Designing a minibinder for archaeal ribosomal protein uL24

This site on uL24, an archaeal protein of the large ribosomal subunit, mixes nonpolar patches with many lysines and arginines. A binder has to cover the greasy surface while leaving the nearby positive charges either paired or exposed to water.

Target sequence: MKSPESTSKQPASAKPRKQRKWLYNMPLHRKQNLVSAMLSKELKDKFKKNSMPLRKGDEVKVLRGDFKGTTGEVSRIDLKNSKIYVTSVTSTKVDGTSVERPVRASNLMITNLDLEDQKRRNMLEKSGVEE

Starting binder, 86 residues: SLQNKIDILELYIDFYKQSAEEEGDEEGMAFFEDLERILEAIKNGDPDEAERLLFEFVQKIQRAGAPEYIFYLAYMAYQIIMEMQQ

Predicted starting complex, target first:
Amino acid sequence: MKSPESTSKQPASAKPRKQRKWLYNMPLHRKQNLVSAMLSKELKDKFKKNSMPLRKGDEVKVLRGDFKGTTGEVSRIDLKNSKIYVTSVTSTKVDGTSVERPVRASNLMITNLDLEDQKRRNMLEKSGVEE
Amino acid sequence: SLQNKIDILELYIDFYKQSAEEEGDEEGMAFFEDLERILEAIKNGDPDEAERLLFEFVQKIQRAGAPEYIFYLAYMAYQIIMEMQQ
């Protein structure tokens, strides 16, 4: 990728050692590793953001896989394993028992945001005005 | 803008912290508490302290084998700190 301008062409305060061990140990800065999902077109236009971290209670649509097109509410988030559970995403065993099937956030689209969180509301309002 | 990046980082930390609390993920809670200290230093306009805390945090999460999204959050903080120090 493009090297950062090492910094500043001018300022006297070059920061020594910033790229050393920290950079070597940084595994990768890919957004795909976030547990966040894209917003629907309506939400993108309204809030000027492409994606948001998922919360329990968000309404989502499955974009890929066996459950493509299924909608439901996020019922549980397993951040450690990057697995999301949606109320309508289950399969039935031979004995009739339902088993939740985990979905990765990259395969989901948020169709309705849970806005009870004041910080989430504030961020979205600020971004929409700014952008 | 730099303020927008700070707000986005705070948003992610708060969202993930809530999810970790609901799942009883104590290791995750410890990571988010560390990130909150880094964010506080950023908000206080002290990027050198934020950088010191971030370096310690990165060593901790590497030893713990933290999930990759935690490393991405650290990277977001790093980008903010670098901008503050220019």

The binder's first helix lies against target L34, V35, P53, L79 and M123. Its third helix meets target W22, and its fourth runs past target M26, R30 and L34.

All structures and binding outcomes here come from computation, and none has been measured. Each mutation is in the binder, and each mutant is compared with the baseline, the best design up to that point.

1. Is E to G at position 27 beneficial, detrimental or neutral? It is predicted to be detrimental. Binder E27, in helix 2, only grazes target K80, yet the glycine mutant has no reliable placement on the target. So slight a contact explains little, though glycine's flexibility may destabilize the helix.

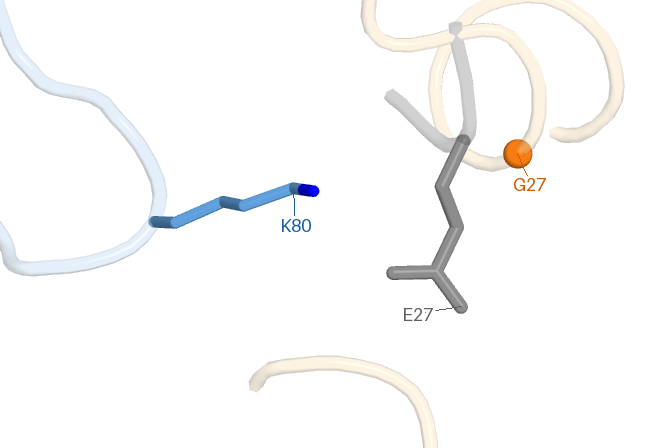
E to G at position 27, with the old side chain in gray, the new residue in orange and target K80 in blue. Here and below, any dashes link polar atoms that lie close in one sampled model; only those that persist from model to model count as bonds in the text.

2. Is it true that Q to D at position 62 weakens binding? Yes, predicted binding is weaker. Binder Q62, in helix 3, rests against target N25, and with aspartate the bound arrangement becomes uncertain. A charged carboxylate may be harder to draw out of water here than a neutral amide.

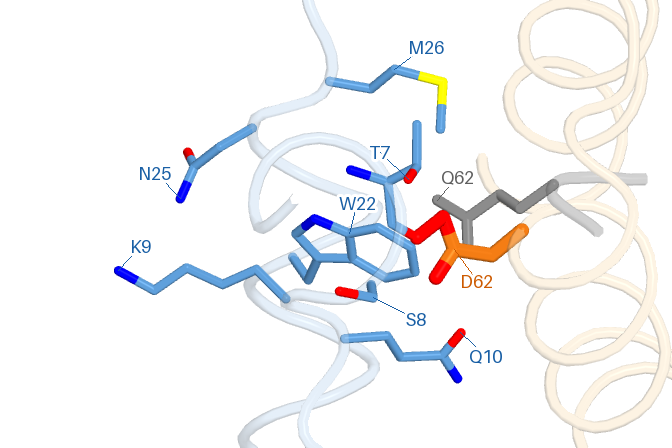
Q to D at position 62, with target residues including W22, N25 and M26.

3. Imagine a mutant that differs only by E to D at position 22: how would its affinity compare? Predicted affinity is roughly unchanged, and the baseline stays. Either acid merely brushes target K56, so shortening the side chain probably costs little. New contacts from binder Y16 to target L34 and binder M82 to target Q19 bring no clear benefit.

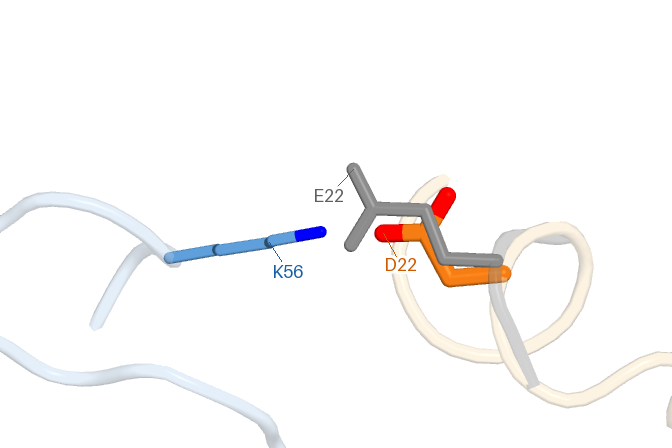
E to D at position 22, with target K56.

4. Is the binder improved by A to M at position 20? It appears not, as modelled binding worsens. Binder A20, in helix 1, makes only glancing contact with target L79, and the mutant cannot be placed with confidence. Methionine generally suits a leucine neighbor, but there may be too little room for it here.

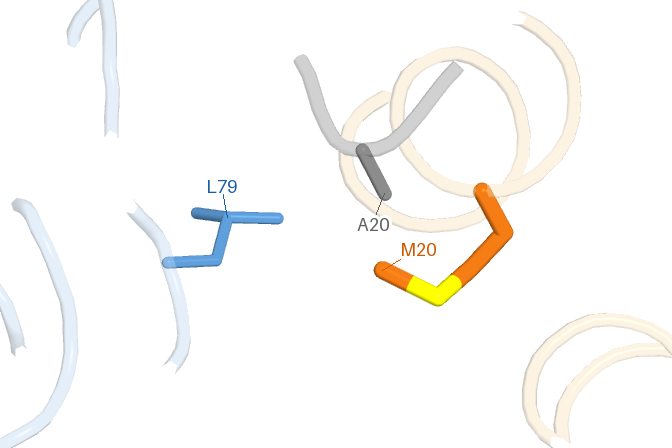
A to M at position 20, with target L79.

5. Would you expect E to Y at position 23 to help the binder engage the target? No, it is predicted to hinder engagement. Binder E23 lies against target R76 and I77 and forms a salt bridge with the arginine. The mutant has no well-defined bound position, plausibly because a neutral ring cannot replace that charge pairing.

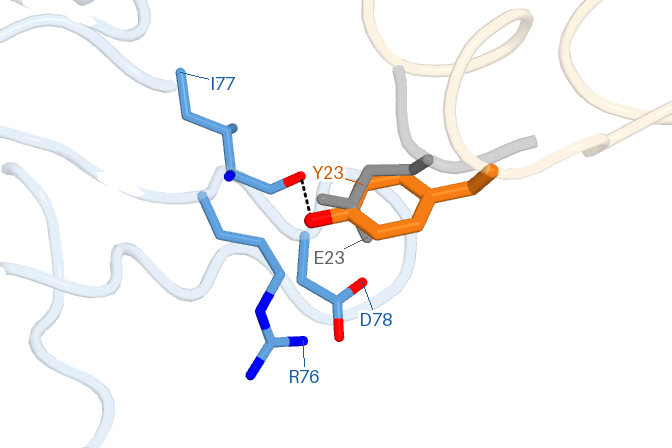
E to Y at position 23, with target R76, I77 and D78.

6. Does Y to W at position 75 count as a gain-of-binding mutation? No, it loses binding in the prediction. Binder Y75, in helix 4, sits against target M26, whereas tryptophan leaves the complex poorly defined. Both residues are aromatic, which suggests that ring size or the tyrosine hydroxyl matters.

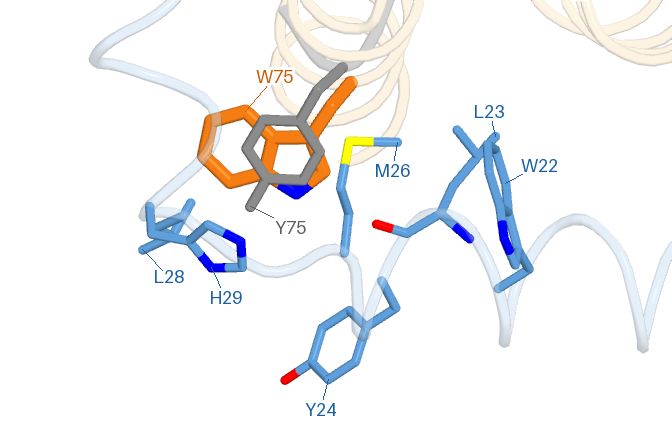
Y to W at position 75, with target residues including W22, M26 and H29.

7. Does Y to W at position 12 help, harm or make no difference? It harms predicted binding. Binder Y12, in helix 1, nestles against target L34, S36 and P53, a mostly nonpolar patch with one hydroxyl group. No dependable complex emerges with tryptophan, whose double ring may fit this patch poorly.

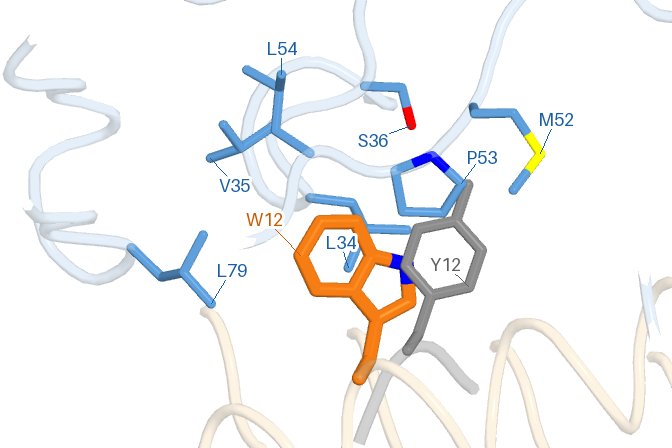
Y to W at position 12, with target residues including L34, S36 and P53.

8. Does Y to G at position 12 make a weaker binder? Yes, it is computed to be weaker. Glycine removes the whole side chain that meets target L34, S36 and P53, and the binder's placement becomes doubtful. Lost packing and a more flexible helix could both contribute.

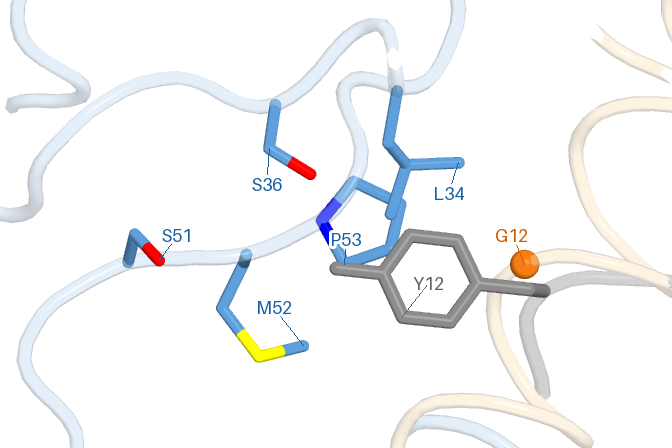
Y to G at position 12, with target L34, S36, S51, M52 and P53.

9. If the only change is Y to V at position 12, how does affinity compare? Predicted affinity is lower than the baseline's. Again there is no trustworthy bound structure. Valine is nonpolar but probably too short to span target L34, S36 and P53 as tyrosine does, so hydrophobicity alone seems insufficient.

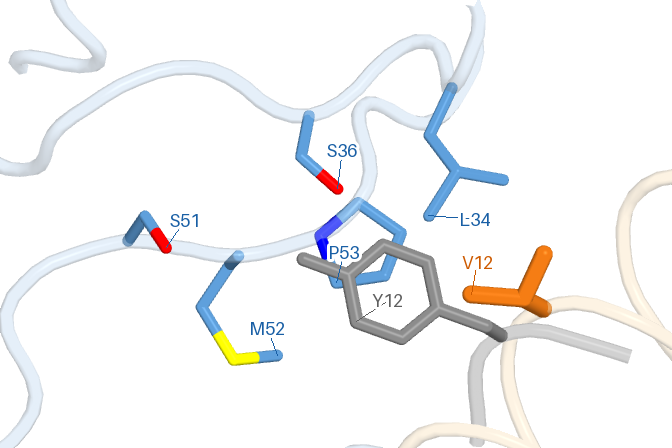
Y to V at position 12, with target L34, S36, S51, M52 and P53.

10. Does I to V at position 8 improve the binder? Apparently not: predicted binding barely moves, and the mutation is not kept. Binder I8 just reaches target K49, while the smaller valine has no consistent target partner. Binder M82 picks up a contact with target R20. Position 8 seems peripheral enough to tolerate this trimming.

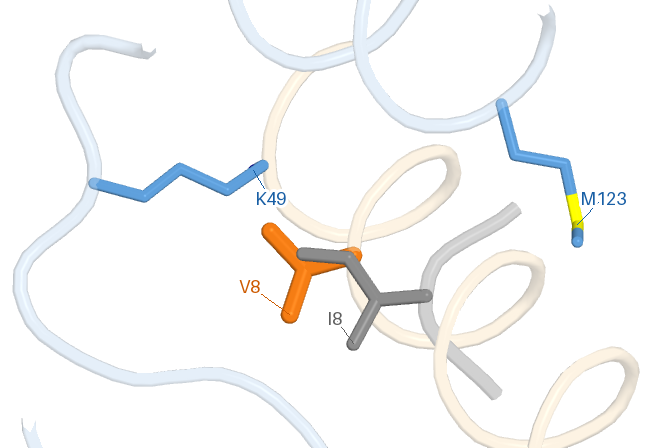
I to V at position 8, with target K49 and M123.

11. Should Q to E at position 62 help engagement? No, it is expected to hinder it. Glutamate is nearly the same shape as the glutamine that meets target N25, yet it yields no convincing complex. With both acids faring worse, the likely cause is the added charge or the lost amide rather than length.

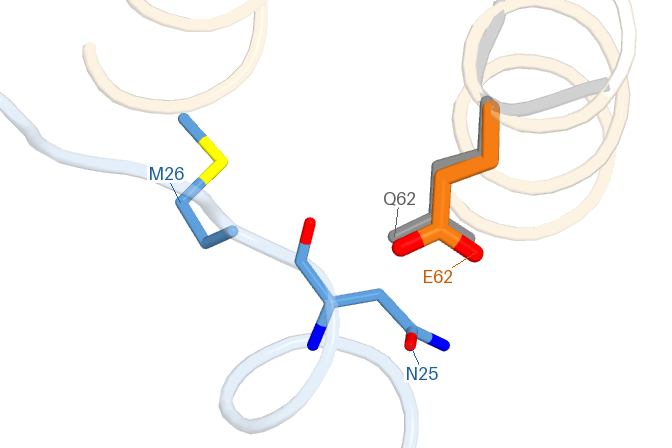
Q to E at position 62, with the mutant laid onto the baseline's pose beside target N25 and M26.

12. Is binding gained with Y to D at position 75? No, the prediction is a loss. A short acid replaces the ring that lies on target M26, and the binder's position becomes unreliable. Together with the tryptophan result, this suggests a preference for tyrosine's particular shape and chemistry. The starting design is still the baseline.

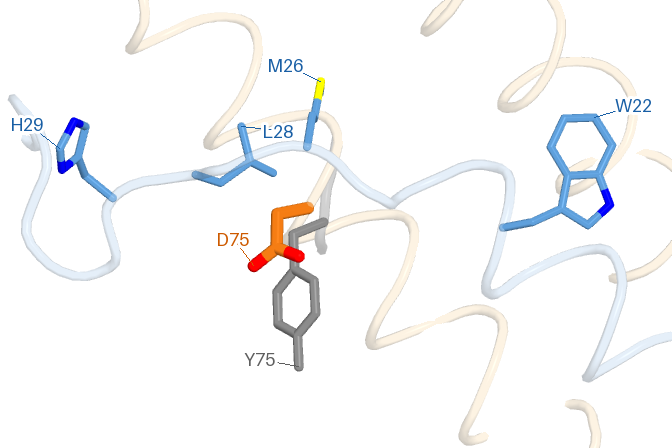
Y to D at position 75, with target W22, M26, L28 and H29.

13. Is D to Y at position 14 beneficial, detrimental or neutral? It is predicted to be strongly beneficial, and this mutant becomes the baseline. Binder D14 contacts target K119 and forms a salt bridge with it. Tyrosine gives up the bridge but still lies along K119, reaches target M123 and hydrogen bonds to target D117. Its ring and hydroxyl plausibly suit this mixed surface better than a lone charge. Nearby, binder D7 gains target K126, binder L11 trades target M52 for L124, and binder F15 loses target R55.

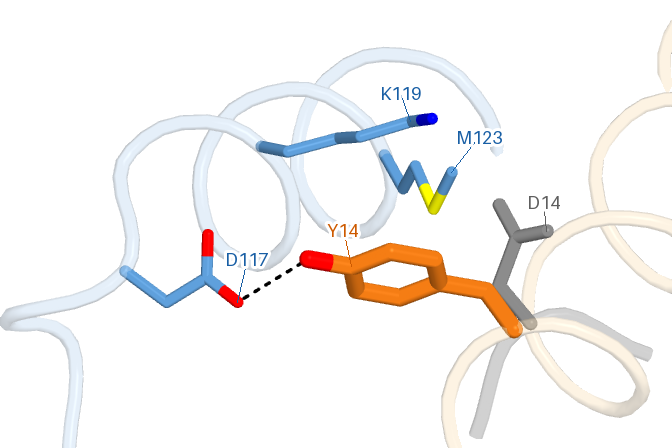
D to Y at position 14, with target D117, K119 and M123.

14. Is it true that Y to F at position 69 weakens binding? Yes, modelled binding is weaker, so binder Y69 stays. Phenylalanine keeps tyrosine's contacts with target V35 and L79 and adds L34, while binder F32 also reaches target L79. These contacts do not explain the decline, although the missing hydroxyl is the only chemical difference.

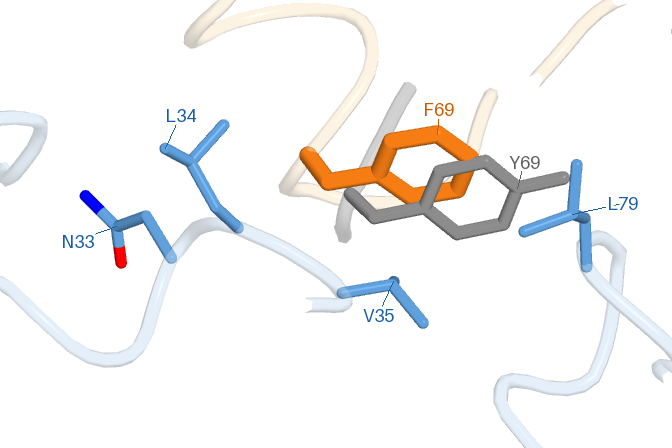
Y to F at position 69, with target N33, L34, V35 and L79.

15. Imagine the baseline with only Y to A at position 72 changed: how would its affinity compare? Predicted affinity is higher, and the mutation is carried forward. Binder Y72, in helix 4, presses against target R30, K31 and L34. Alanine keeps the L34 contact, and its backbone hydrogen bonds to that of target R30. Binder F15, V58 and Q62 also gain contacts with target R55, L23 and W22, respectively. Removing the ring may let the helix settle closer.

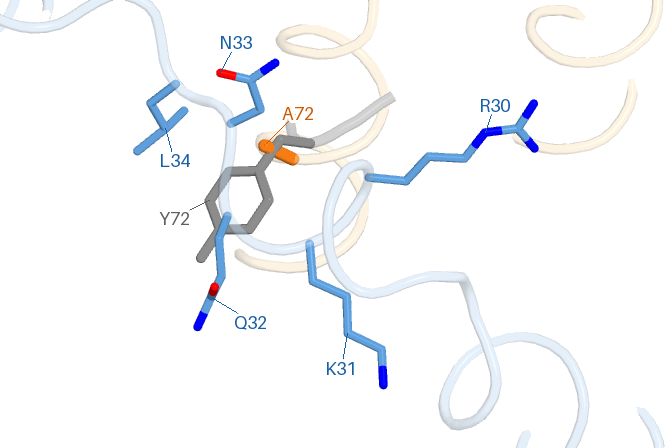
Y to A at position 72, with target R30, K31, Q32, N33 and L34.

16. Is the binder improved by F to T at position 15? It appears so: predicted binding improves, making this the new baseline. Binder F15 contacts target M52, P53, R55, R120 and L124, while threonine keeps only P53 and R55. Meanwhile, binder Y12 gains target M52 and binder Y14 adds packing against target D117. A small polar residue may sit more comfortably near the arginines and give the two tyrosines room.

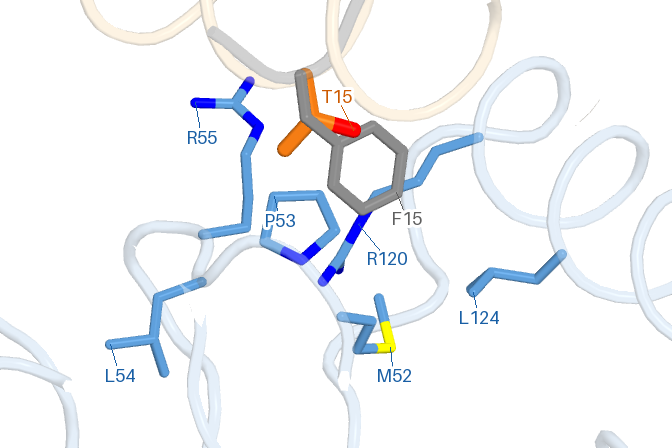
F to T at position 15, with target residues including P53, R55 and R120.

17. Would you expect Y to S at position 12 to help engagement? No, it is predicted to hinder it severely, and the baseline stands. Binder Y12 covers target L34, S36, M52 and P53, whereas serine scarcely reaches P53. Salt bridges from binder E22 to target R55 and binder E68 to target R30 disappear, as does binder Y69's contact with target V35. A new hydrogen bond from binder Y16 to target S36 does not compensate. The tyrosine ring seems to help seat the wider interface.

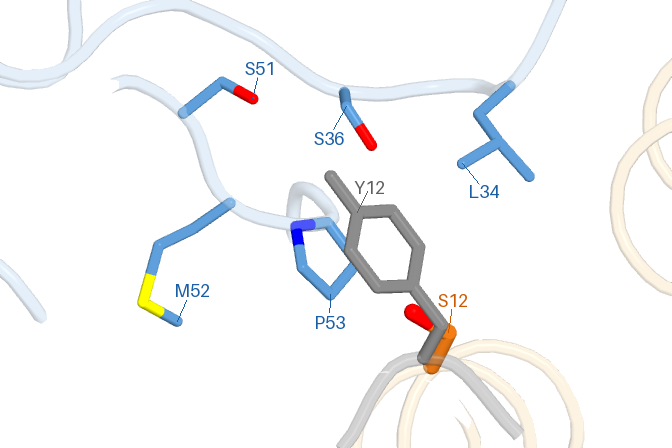
Y to S at position 12, with target L34, S36, S51, M52 and P53.

18. Should Y to I at position 16 be considered a gain-of-binding mutation? No, computed binding falls, and the tyrosine is retained. Binder Y16 lies against target V35, P53 and L79 and hydrogen bonds to the V35 backbone. Isoleucine contacts target L34, P53 and L79 but cannot make that bond, a likely reason for the loss. Elsewhere the changes are mixed: for example, binder D25 and E27 reach target K80, while binder L11 and Y12 lose target P53 and M52, respectively.

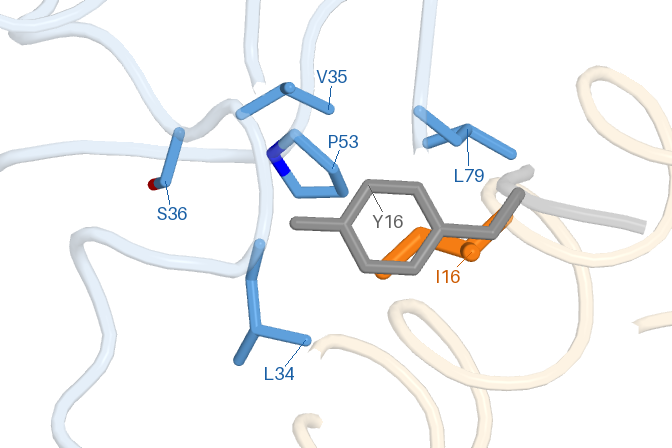
Y to I at position 16, with target L34, V35, S36, P53 and L79.

19. Is F to Y at position 55 beneficial, detrimental or neutral? It is neutral in the prediction and is not kept. Binder F55, in helix 3, skims target W22, and tyrosine meets it more fully. Binder A72 also gains target N33. Added contact does not always improve a design.

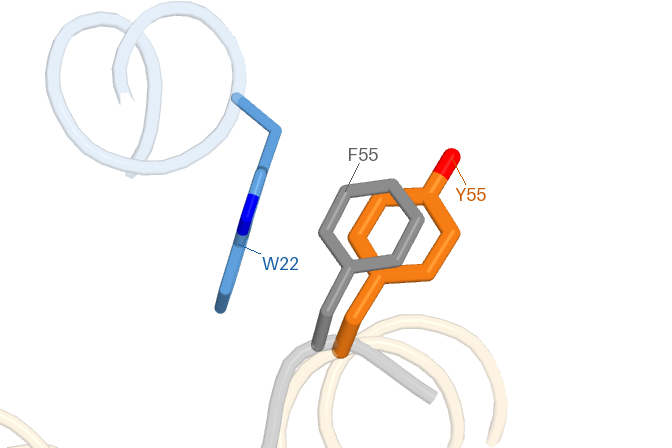
F to Y at position 55, with target W22.

The best design overall carries D to Y at position 14, F to T at position 15 and Y to A at position 72. It is predicted to bind far better than the start, with a confidently modelled interface.

Final sequence: SLQNKIDILELYIYTYKQSAEEEGDEEGMAFFEDLERILEAIKNGDPDEAERLLFEFVQKIQRAGAPEYIFALAYMAYQIIMEMQQ

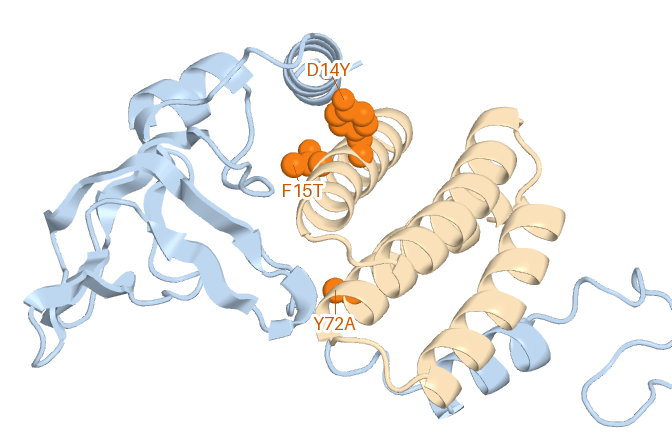
The final complex, with the target in pale blue, the binder in pale orange and the side chains that differ from the start as orange spheres.

For this target, the predictions favor a first helix with tyrosines at positions 12, 14 and 16. Binder Y12 covers the patch around target L34 and P53, binder Y14 joins packing on target K119 and M123 with a hydrogen bond to D117, and binder Y16 hydrogen bonds to the backbone of target V35. Around them, the preferred binder residues are an acid at 23 to pair with target R76, a neutral amide at 62, and tyrosines at 69 and 75.

Small side chains are favored at other binder positions: threonine at 15 and alanine at 20 and 72. Conservative changes at 8, 22 and 55 make little predicted difference. The predictions argue against bulk at 15, 20 or 72, acids at 62, glycine at 27, giving up the charge at 23, and replacing the interface tyrosines at 12, 16, 69 or 75.